Interviewer: How can a nanobody grip a surface that mixes aromatic rings with polar groups, where burying the rings risks leaving the polar groups without partners? That is the problem with this DUF1993 domain-containing protein from Myxococcia.

The target is: MSSNLYDATVPIFTKHLTGANKWLDKAAAFAEAKKFDVQVLMDARLAPDQYHFIKQIQGACDQAKYTVAKLTGKEPPSHPDNERTINEVRARLKTAVDYLGTFKREEFNGAEERACKHTWMPASLRGGDYLDHFCLPNFHFHMTTAYAILRHNGVDVGKNDYIVELPFPKT

The starting nanobody, numbered sequentially along its chain, is: QVQLQESGGGLVQAGGSLRLSCAASGNTFSIPFMGWYRQAPGKEREFVAGIMFGKQFYADSVKGRFTISRDNAKNTVYLQMNSLKPEDTAVYYCAAFAFQFLKLYWGQGTQVTVSS

Backbone model:
């Protein structure tokens, strides 16, 4: 397989963000069965000093967005963090997946050596290090924390819901 | 969120020294970066010095003259400014980055004036 950073980003982020919609389905079903408003889960957090569920999803969506934009030298679109309800979270996930879908593999040519910088960084990183040391850890931190908020509260999500699928070759 | 309080600015003669400090308070659980930027009149804010994961970074214009340090237990960053020059005159801003919020936070600034 080619070492093109498209293969490490677009299809993988898309898979995970799409999988989170199924977590939302399970959360809604759980809240209905237990007779409480699913909004309680949307506002839940693991600790007082960490983001609640909605912001964890916003953070993951933003990380996917900034990753592909920075690796391809583009300015990312603005996605305001104004979601309040489960259906608005679904819309945010779709917005992120749709943006990821605008990228072609060829746009990542040379991305591994591209200088990537945010205003908070004292120096730029080469694209490969930017992806491996910041983008992927931060994306999975937010995704795993969102998963854990639901799991901790009793929603029936497990590792299968997180991994989603494996890209086995056709036989 | 994160609040930053700078102190230590003032008026000093060229060749003199000042020590700036900046304490972070509020939701400070994960602050991998603290640092200093400065803005002279009519100019854009520029990076001066920072600490990211314990590593020190300096703008070329201050390397060898300024020393940055951080007390992680107090979430406080210090900037020792030696051999000050008139061109170091600026408002110095403390900045902190919190992974939890993916946001850069700013202090209100402290004036440093270096007279010739």
């Amino acid at each position: 397989m080619s070492s093109n950073l498209y293969d490490a980003t677009v299809p993988i982020f898309t898979k995970h963000l799409t999988g989170a919609n199924k977590w939302l389905d399970k959360a809604a079903a759980f809240a209905e069965a237990k007779k409480f408003d699913v909004q309680v889960l949307m506002d839940a957090r693991l600790a007082p000093d960490q983001y609640h569920f909605i912001k964890q999803i916003q953070g993951a969506c933003d990380q996917a967005k900034y990753t592909v934009a920075k690796l391809t030298g583009k300015e990312p679109p603005s996605h305001p963090d104004n979601e309040r309800t489960i259906n608005e979270v679904r819309a945010r996930l779709k917005t992120a997946v749709d943006y990821l879908g605008t990228f072609k593999r060829e746009e990542f040519n040379g991305a591994e050596e591209r200088a990537c910088k945010h205003t908070w960084m004292p120096a730029s990183l080469r694209g490969g290090d930017y992806l491996d040391h910041f983008c992927l850890p931060n994306f999975h931190f937010h995704m795993t924390t969102a998963y854990a908020i639901l799991r901790h509260n009793g929603v029936d999500v497990g590792k299968n819901d997180y991994i989603v699928e494996l890209p086995f070759p056709k036989t | 969120q994160v609040q930053l309080q700078e102190s230590g600015g003032g008026l000093v003669q060229a060749g003199g020294s000042l020590r700036l400090s900046c304490a972070a308070s509020g939701n400070t659980f994960s602050i991998p970066f603290m640092g200093w930027y400065r803005q002279a009149p009519g100019k854009e804010r520029e990076f001066v010095a920072g600490i990211m994961f314990g590593k020190q970074f300096y703008a070329d214009s201050v390397k060898g003259r300024f020393t940055i340090s951080r007390d992680n237990a107090k979430n406080t960053v210090y900037l020792q400014m030696n051999s000050l020059k008139p061109e170091d005159t600026a408002v110095y801003y403390c900045a902190a980055f919190a992974f939890q919020f993916l946001k850069l936070y700013w202090g209100q600034g402290t004036q440093v004036t270096v007279s010739s």

Designer: All structures and outcomes here are computed, so real binding may differ. The starting design has no reliably modelled binding position.

Interviewer: Is F97L+L104V, in CDR3, a stronger binder or a weaker one?

Designer: Neither; predicted binding is equivalent. These smaller hydrophobic side chains leave the pose unresolved, and the starting design stays.

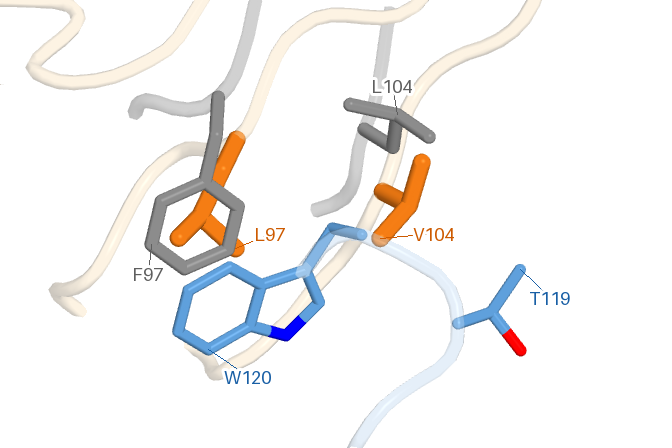
F97L and L104V near target Thr119 and Trp120, with old side chains gray, new ones orange and target residues blue. Here and below, any dashes link polar atoms that lie close in one sampled model; the text follows the consensus of the predictions, so the two can differ.

Interviewer: Could F33Y+F97Y give a tighter hold?

Designer: No, a looser one is predicted. Each adds a hydroxyl, in CDR1 and CDR3 respectively, but no dependable pose emerges to explain the loss.

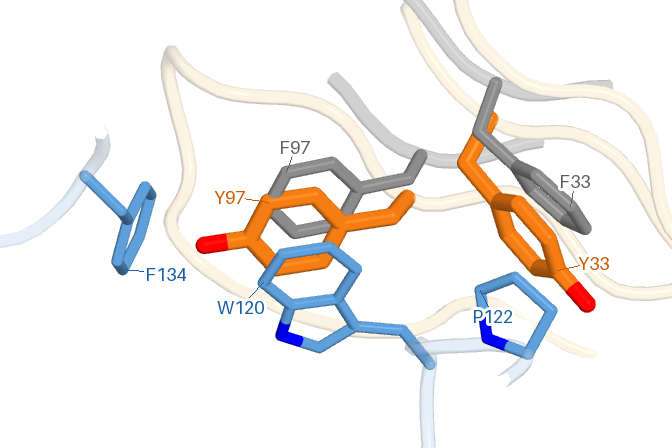
F33Y and F97Y near target Trp120, Pro122 and Phe134.

Interviewer: Would you keep or drop F33Y+F97Y+F101Y+L102I?

Designer: Drop it; predicted binding suffers. With another hydroxyl and a shifted branch in CDR3, the placement remains uncertain.

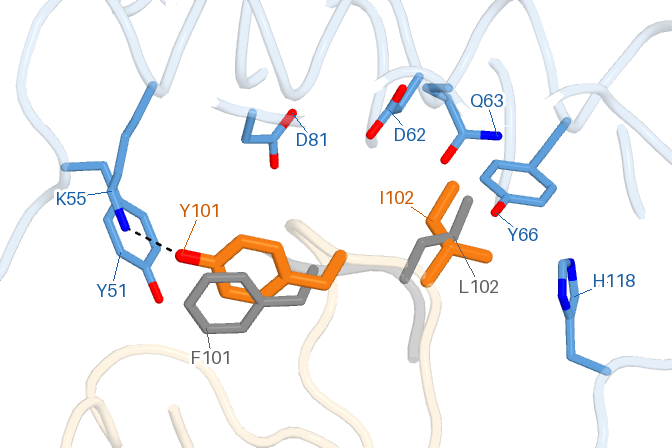
F101Y and L102I near target Tyr51 and Gln63, with the old binder laid onto the new pose.

Interviewer: What does F29D+F33Q+F101T+L104F do?

Designer: It weakens predicted binding. Replacing rings with polar groups may sacrifice packing surface, but there is no trustworthy pose to check.

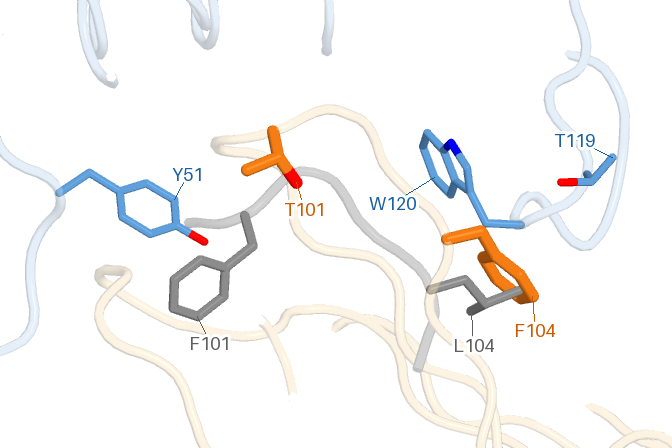
F101T and L104F near target Tyr51, Thr119 and Trp120.

Interviewer: How does Q100E rank against the starting design?

Designer: Far above it in predicted binding, making it the best design so far. Turning this CDR3 amide into a carboxylate yields a confident pose. Glu100 only grazes target Tyr51, so its contacts don't explain so large a gain.

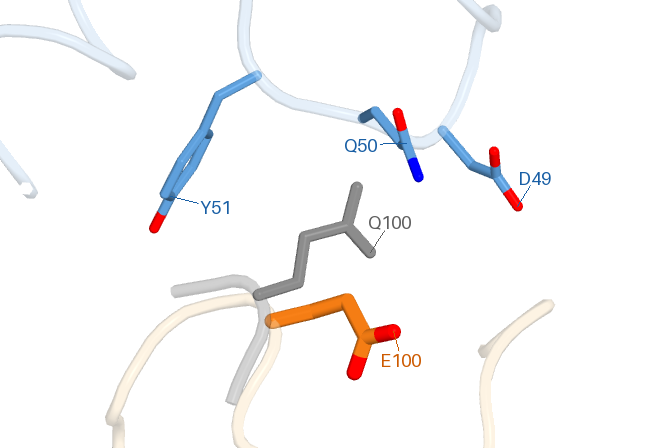
Q100E near target Asp49, Gln50 and Tyr51.

Interviewer: Is F101Y+L102E worth it?

Designer: Probably; a gain is predicted, and both carry forward. Like the old phenylalanine, Tyr101 packs against target Tyr51, but it also hydrogen-bonds to the target's Asp49 backbone and, through its own backbone, to Tyr51. Where Leu102 leaned on target Phe134, Glu102 hydrogen-bonds to target Asn138 and His142. Binder Glu100 gains a hydrogen bond to target Gln50, while binder Thr28 loses one to Asp49. Better polar pairing plausibly explains the gain.

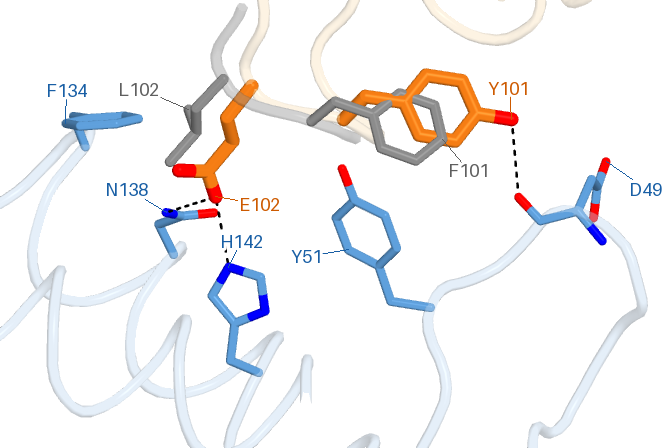
F101Y and L102E near target Asp49, Tyr51, Asn138 and His142.

Interviewer: Is T28I+P32V+F33M+K103I stronger or weaker?

Designer: Stronger, as modelled, and all are kept. In CDR1, flexible Met33 rests on target Trp120, whereas Phe33 rested on Pro122; positions 28 and 32 still make no lasting contact. Ile103 brushes target Tyr51, which lysine didn't steadily reach. Binder Tyr37, in the framework, now hydrogen-bonds to the target's Thr119 backbone, and binder Leu104 packs on that threonine. That loop seems better seated, though no single substitution can claim the credit.

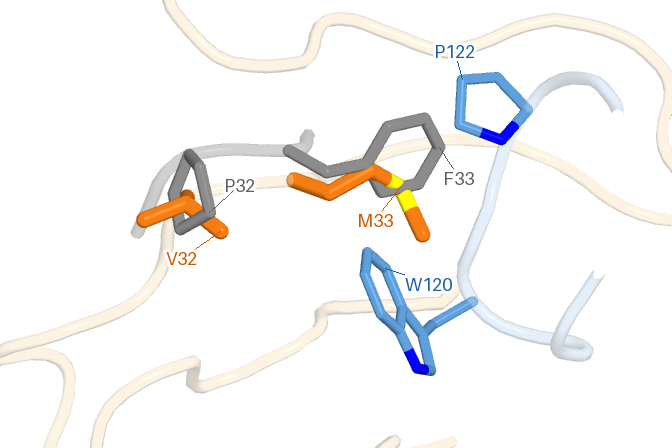
F33M and P32V near target Trp120 and Pro122.

Interviewer: Could F97L+F99Y tighten the hold?

Designer: No, a far looser hold is predicted, so both are dropped. Leu97 retains the packing on target Trp120. Tyr99, however, leaves target Phe134 for Tyr51, Phe141 and His142, and hydrogen-bonds to target Gln56. The pose shifts: binder Glu100 and Tyr101 find new packing but lose their hydrogen bonds to target Gln50 and Asp49. The new contacts apparently don't repay that loss.

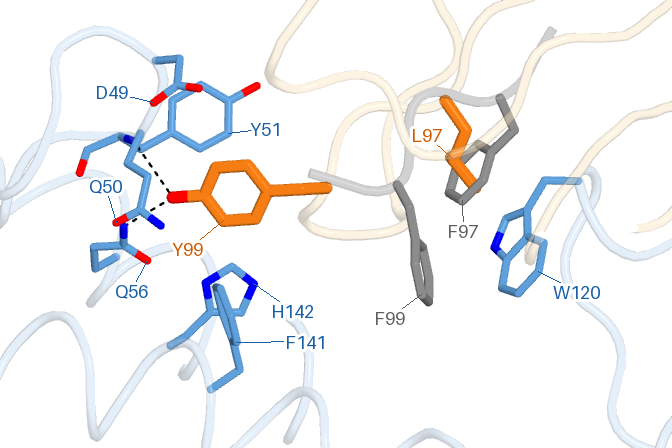
F97L and F99Y near target Tyr51, Gln56, Trp120, Phe141 and His142.

Interviewer: Keep M34R or drop it?

Designer: Either way; predicted binding doesn't shift. Neither side chain at this CDR1 position steadily touches the target, and Met34 stays.

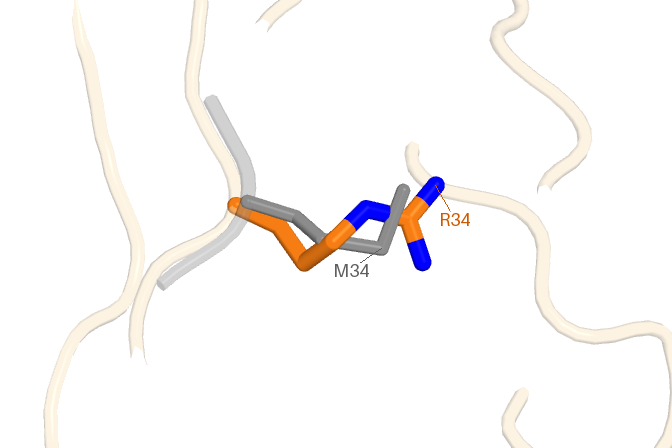
M34R, with no target residue close enough to draw.

Interviewer: What does F29R+F53Y+F97Y+E100Q do?

Designer: It weakens predicted binding and is discarded. Arg29 loses the packing that Phe29 made on target Asp49. Gln100 hydrogen-bonds to the Asp49 backbone instead of target Gln50. Tyr97 still lies against target Trp120, and position 53, in CDR2, remains out of contact, so I suspect the changes around Asp49.

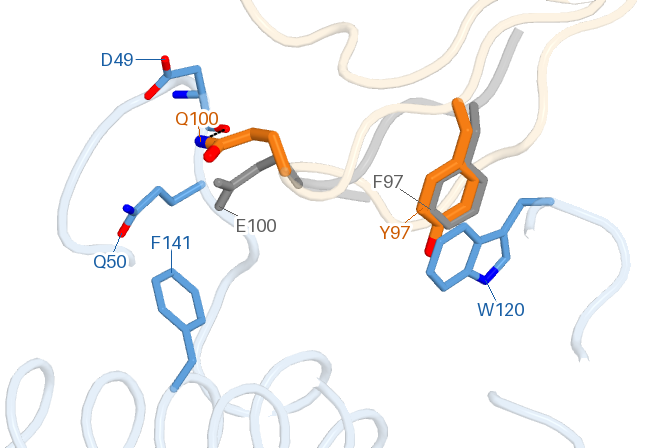
E100Q and F97Y near target Asp49, Gln50 and Trp120.

Interviewer: Where does F57I+Y101W+E102D+I103V rank?

Designer: Far below the best design so far in predicted binding. Trp101 keeps target Tyr51 but loses Asp49. Asp102, a carbon shorter than glutamate, reaches target His142 but not Asn138. Ile57 and Val103 preserve their predecessors' contacts, while binder Met33 comes off target Trp120. Side-chain reach and shape probably matter here, even when the charge is unchanged.

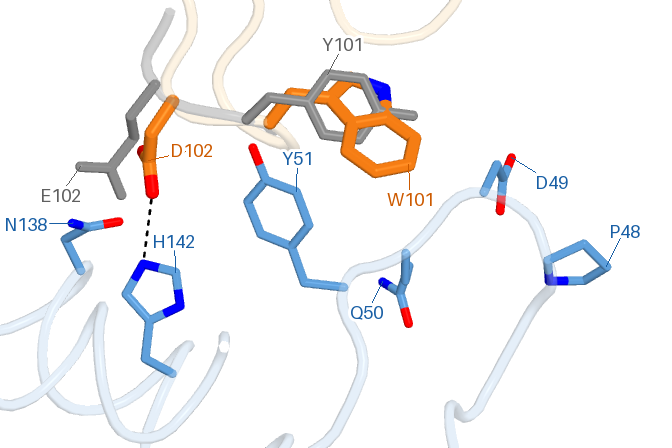
Y101W and E102D near target Asp49, Tyr51, Asn138 and His142.

Interviewer: Is F29P+E102L worthwhile?

Designer: Probably not; binding is predicted to fall. Leu102 returns to target Phe134, unable to hydrogen-bond with Asn138 and His142. Pro29 loses target Asp49, binder Tyr101 stops packing there, and binder Glu100 releases target Gln50. Hydrophobic contact seems a poor trade for that network, though the proline may share the blame.

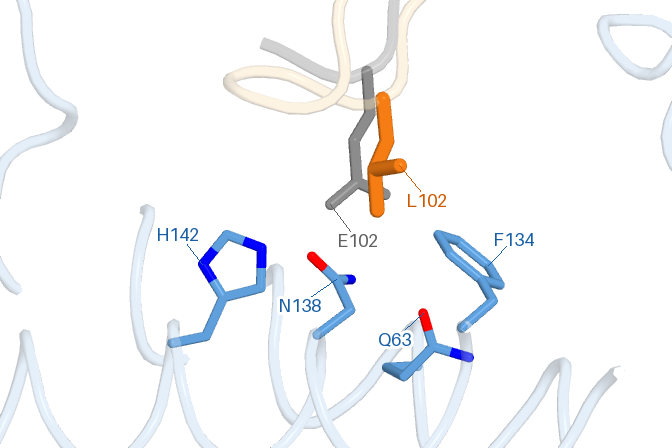
E102L near target Phe134, Asn138 and His142.

Interviewer: Is K55R+F97Y+F99L+Y101F stronger or weaker?

Designer: Neither; it is predicted to bind equivalently and isn't adopted. Phe101 loses the hydroxyl's bond to target Asp49 but keeps its packing and its backbone bond to Tyr51. Tyr97 stays on target Trp120, Leu99 only skims Phe134, and position 55 remains out of contact. Binder Phe57 gains target Ala123. The hydroxyl may be dispensable, or its loss offset.

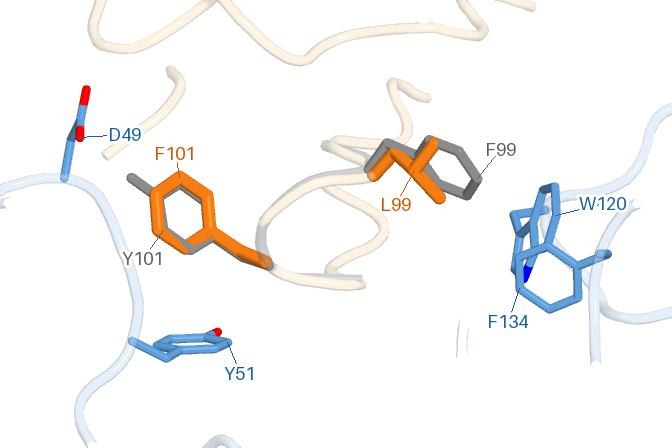
Y101F and F99L near target Asp49, Tyr51 and Phe134.

Interviewer: Could F29L+F97V+Y101M+I103S give a tighter hold?

Designer: No, a much looser one is predicted, and the pose becomes unreliable. It removes binder rings that packed on target Asp49, Tyr51 and Trp120, which together may be more than the interface tolerates.

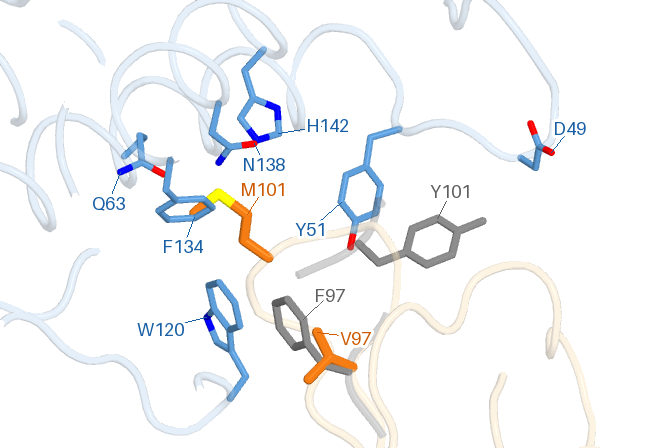
Y101M and F97V near target Asp49, Tyr51 and Trp120, with the mutant laid onto the earlier pose.

Interviewer: Would you keep F53Y+F99L?

Designer: Keep it; predicted binding improves, making this the best design so far. Position 53 still has no steady target contact, and Leu99 touches target Phe134 more lightly than phenylalanine did. The contacts don't explain the gain.

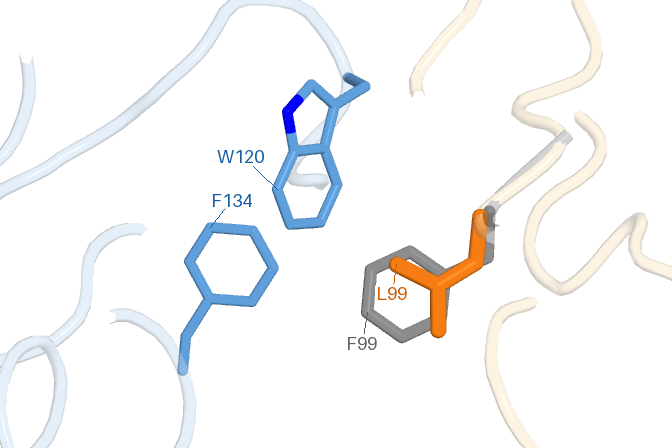
F99L near target Trp120 and Phe134.

Interviewer: What does E100R do?

Designer: It weakens predicted binding, so glutamate stays. Arg100 forms a salt bridge with target Asp49, replacing the hydrogen bond to Gln50, but binder Phe29 and Tyr101 both stop packing on Asp49. The attractive charge pair apparently costs its neighbours more than it contributes.

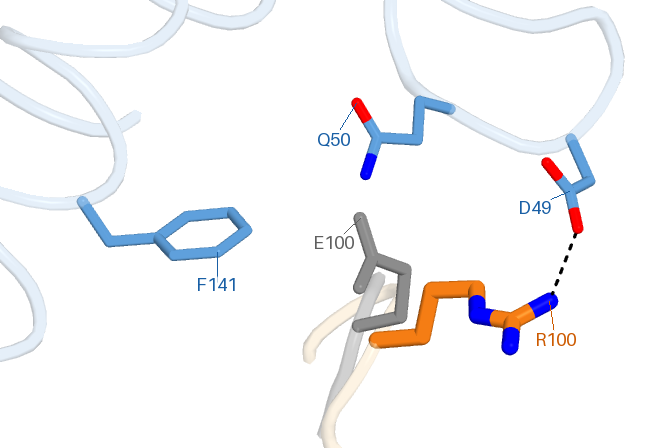
E100R near target Asp49 and Gln50.

Interviewer: How does F29Y+M52G+F57M+I103S rank?

Designer: Far below the best design so far, by prediction. Tyr29 loses target Asp49, while Ser103 still brushes Tyr51. In CDR2, Gly52 gives up methionine's packing on target Trp120 and scarcely reaches Pro122; Met57 keeps Pro122 but loses Ala123. Binder Val32, Met33 and Tyr53 pick up contacts on that loop, but binder Tyr37, Phe47 and Leu104 lose theirs. Removing bulk probably unseats the loop.

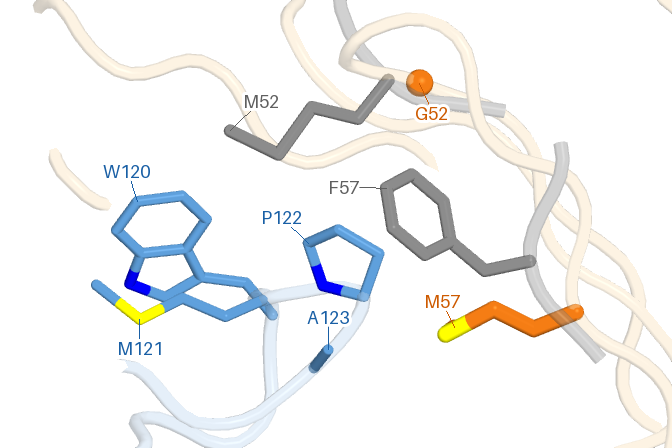
M52G and F57M near target Trp120, Pro122 and Ala123.

Interviewer: Which design is best overall?

Designer: The one combining T28I+P32V+F33M+F53Y+F99L+Q100E+F101Y+L102E+K103I, with a confident modelled interface and far better predicted binding than the start.

Its sequence is: QVQLQESGGGLVQAGGSLRLSCAASGNIFSIVMMGWYRQAPGKEREFVAGIMYGKQFYADSVKGRFTISRDNAKNTVYLQMNSLKPEDTAVYYCAAFALEYEILYWGQGTQVTVSS

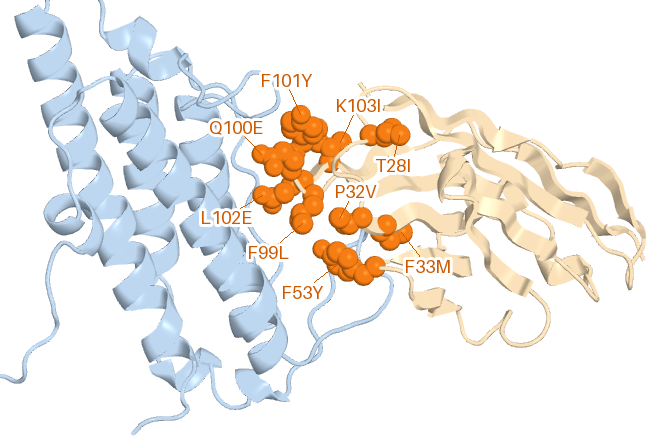
The final complex, with the target pale blue, the binder pale orange and side chains that differ from the start as orange spheres.

Interviewer: So what does this target want from a binder?

Designer: The predictions favor matched polar groups alongside hydrophobic packing. In CDR3, that means Glu100 facing target Gln50, a tyrosine or possibly phenylalanine at 101 against target Asp49 and Tyr51, and Glu102, long enough to reach both target Asn138 and His142. Binder Phe29 also covers Asp49.

The target's loop from Thr119 to Ala123 suits bulky hydrophobic partners: binder Met33, Phe47, Met52, Phe57, Phe97 and Leu104, with Tyr37 hydrogen-bonding to its backbone.

The predictions disfavor arginine or glutamine at binder position 100. Judging from combined substitutions only, they also argue against tyrosine at 99, tryptophan at 101, aspartate or leucine at 102, replacing Phe29, and stripping bulk from CDR2.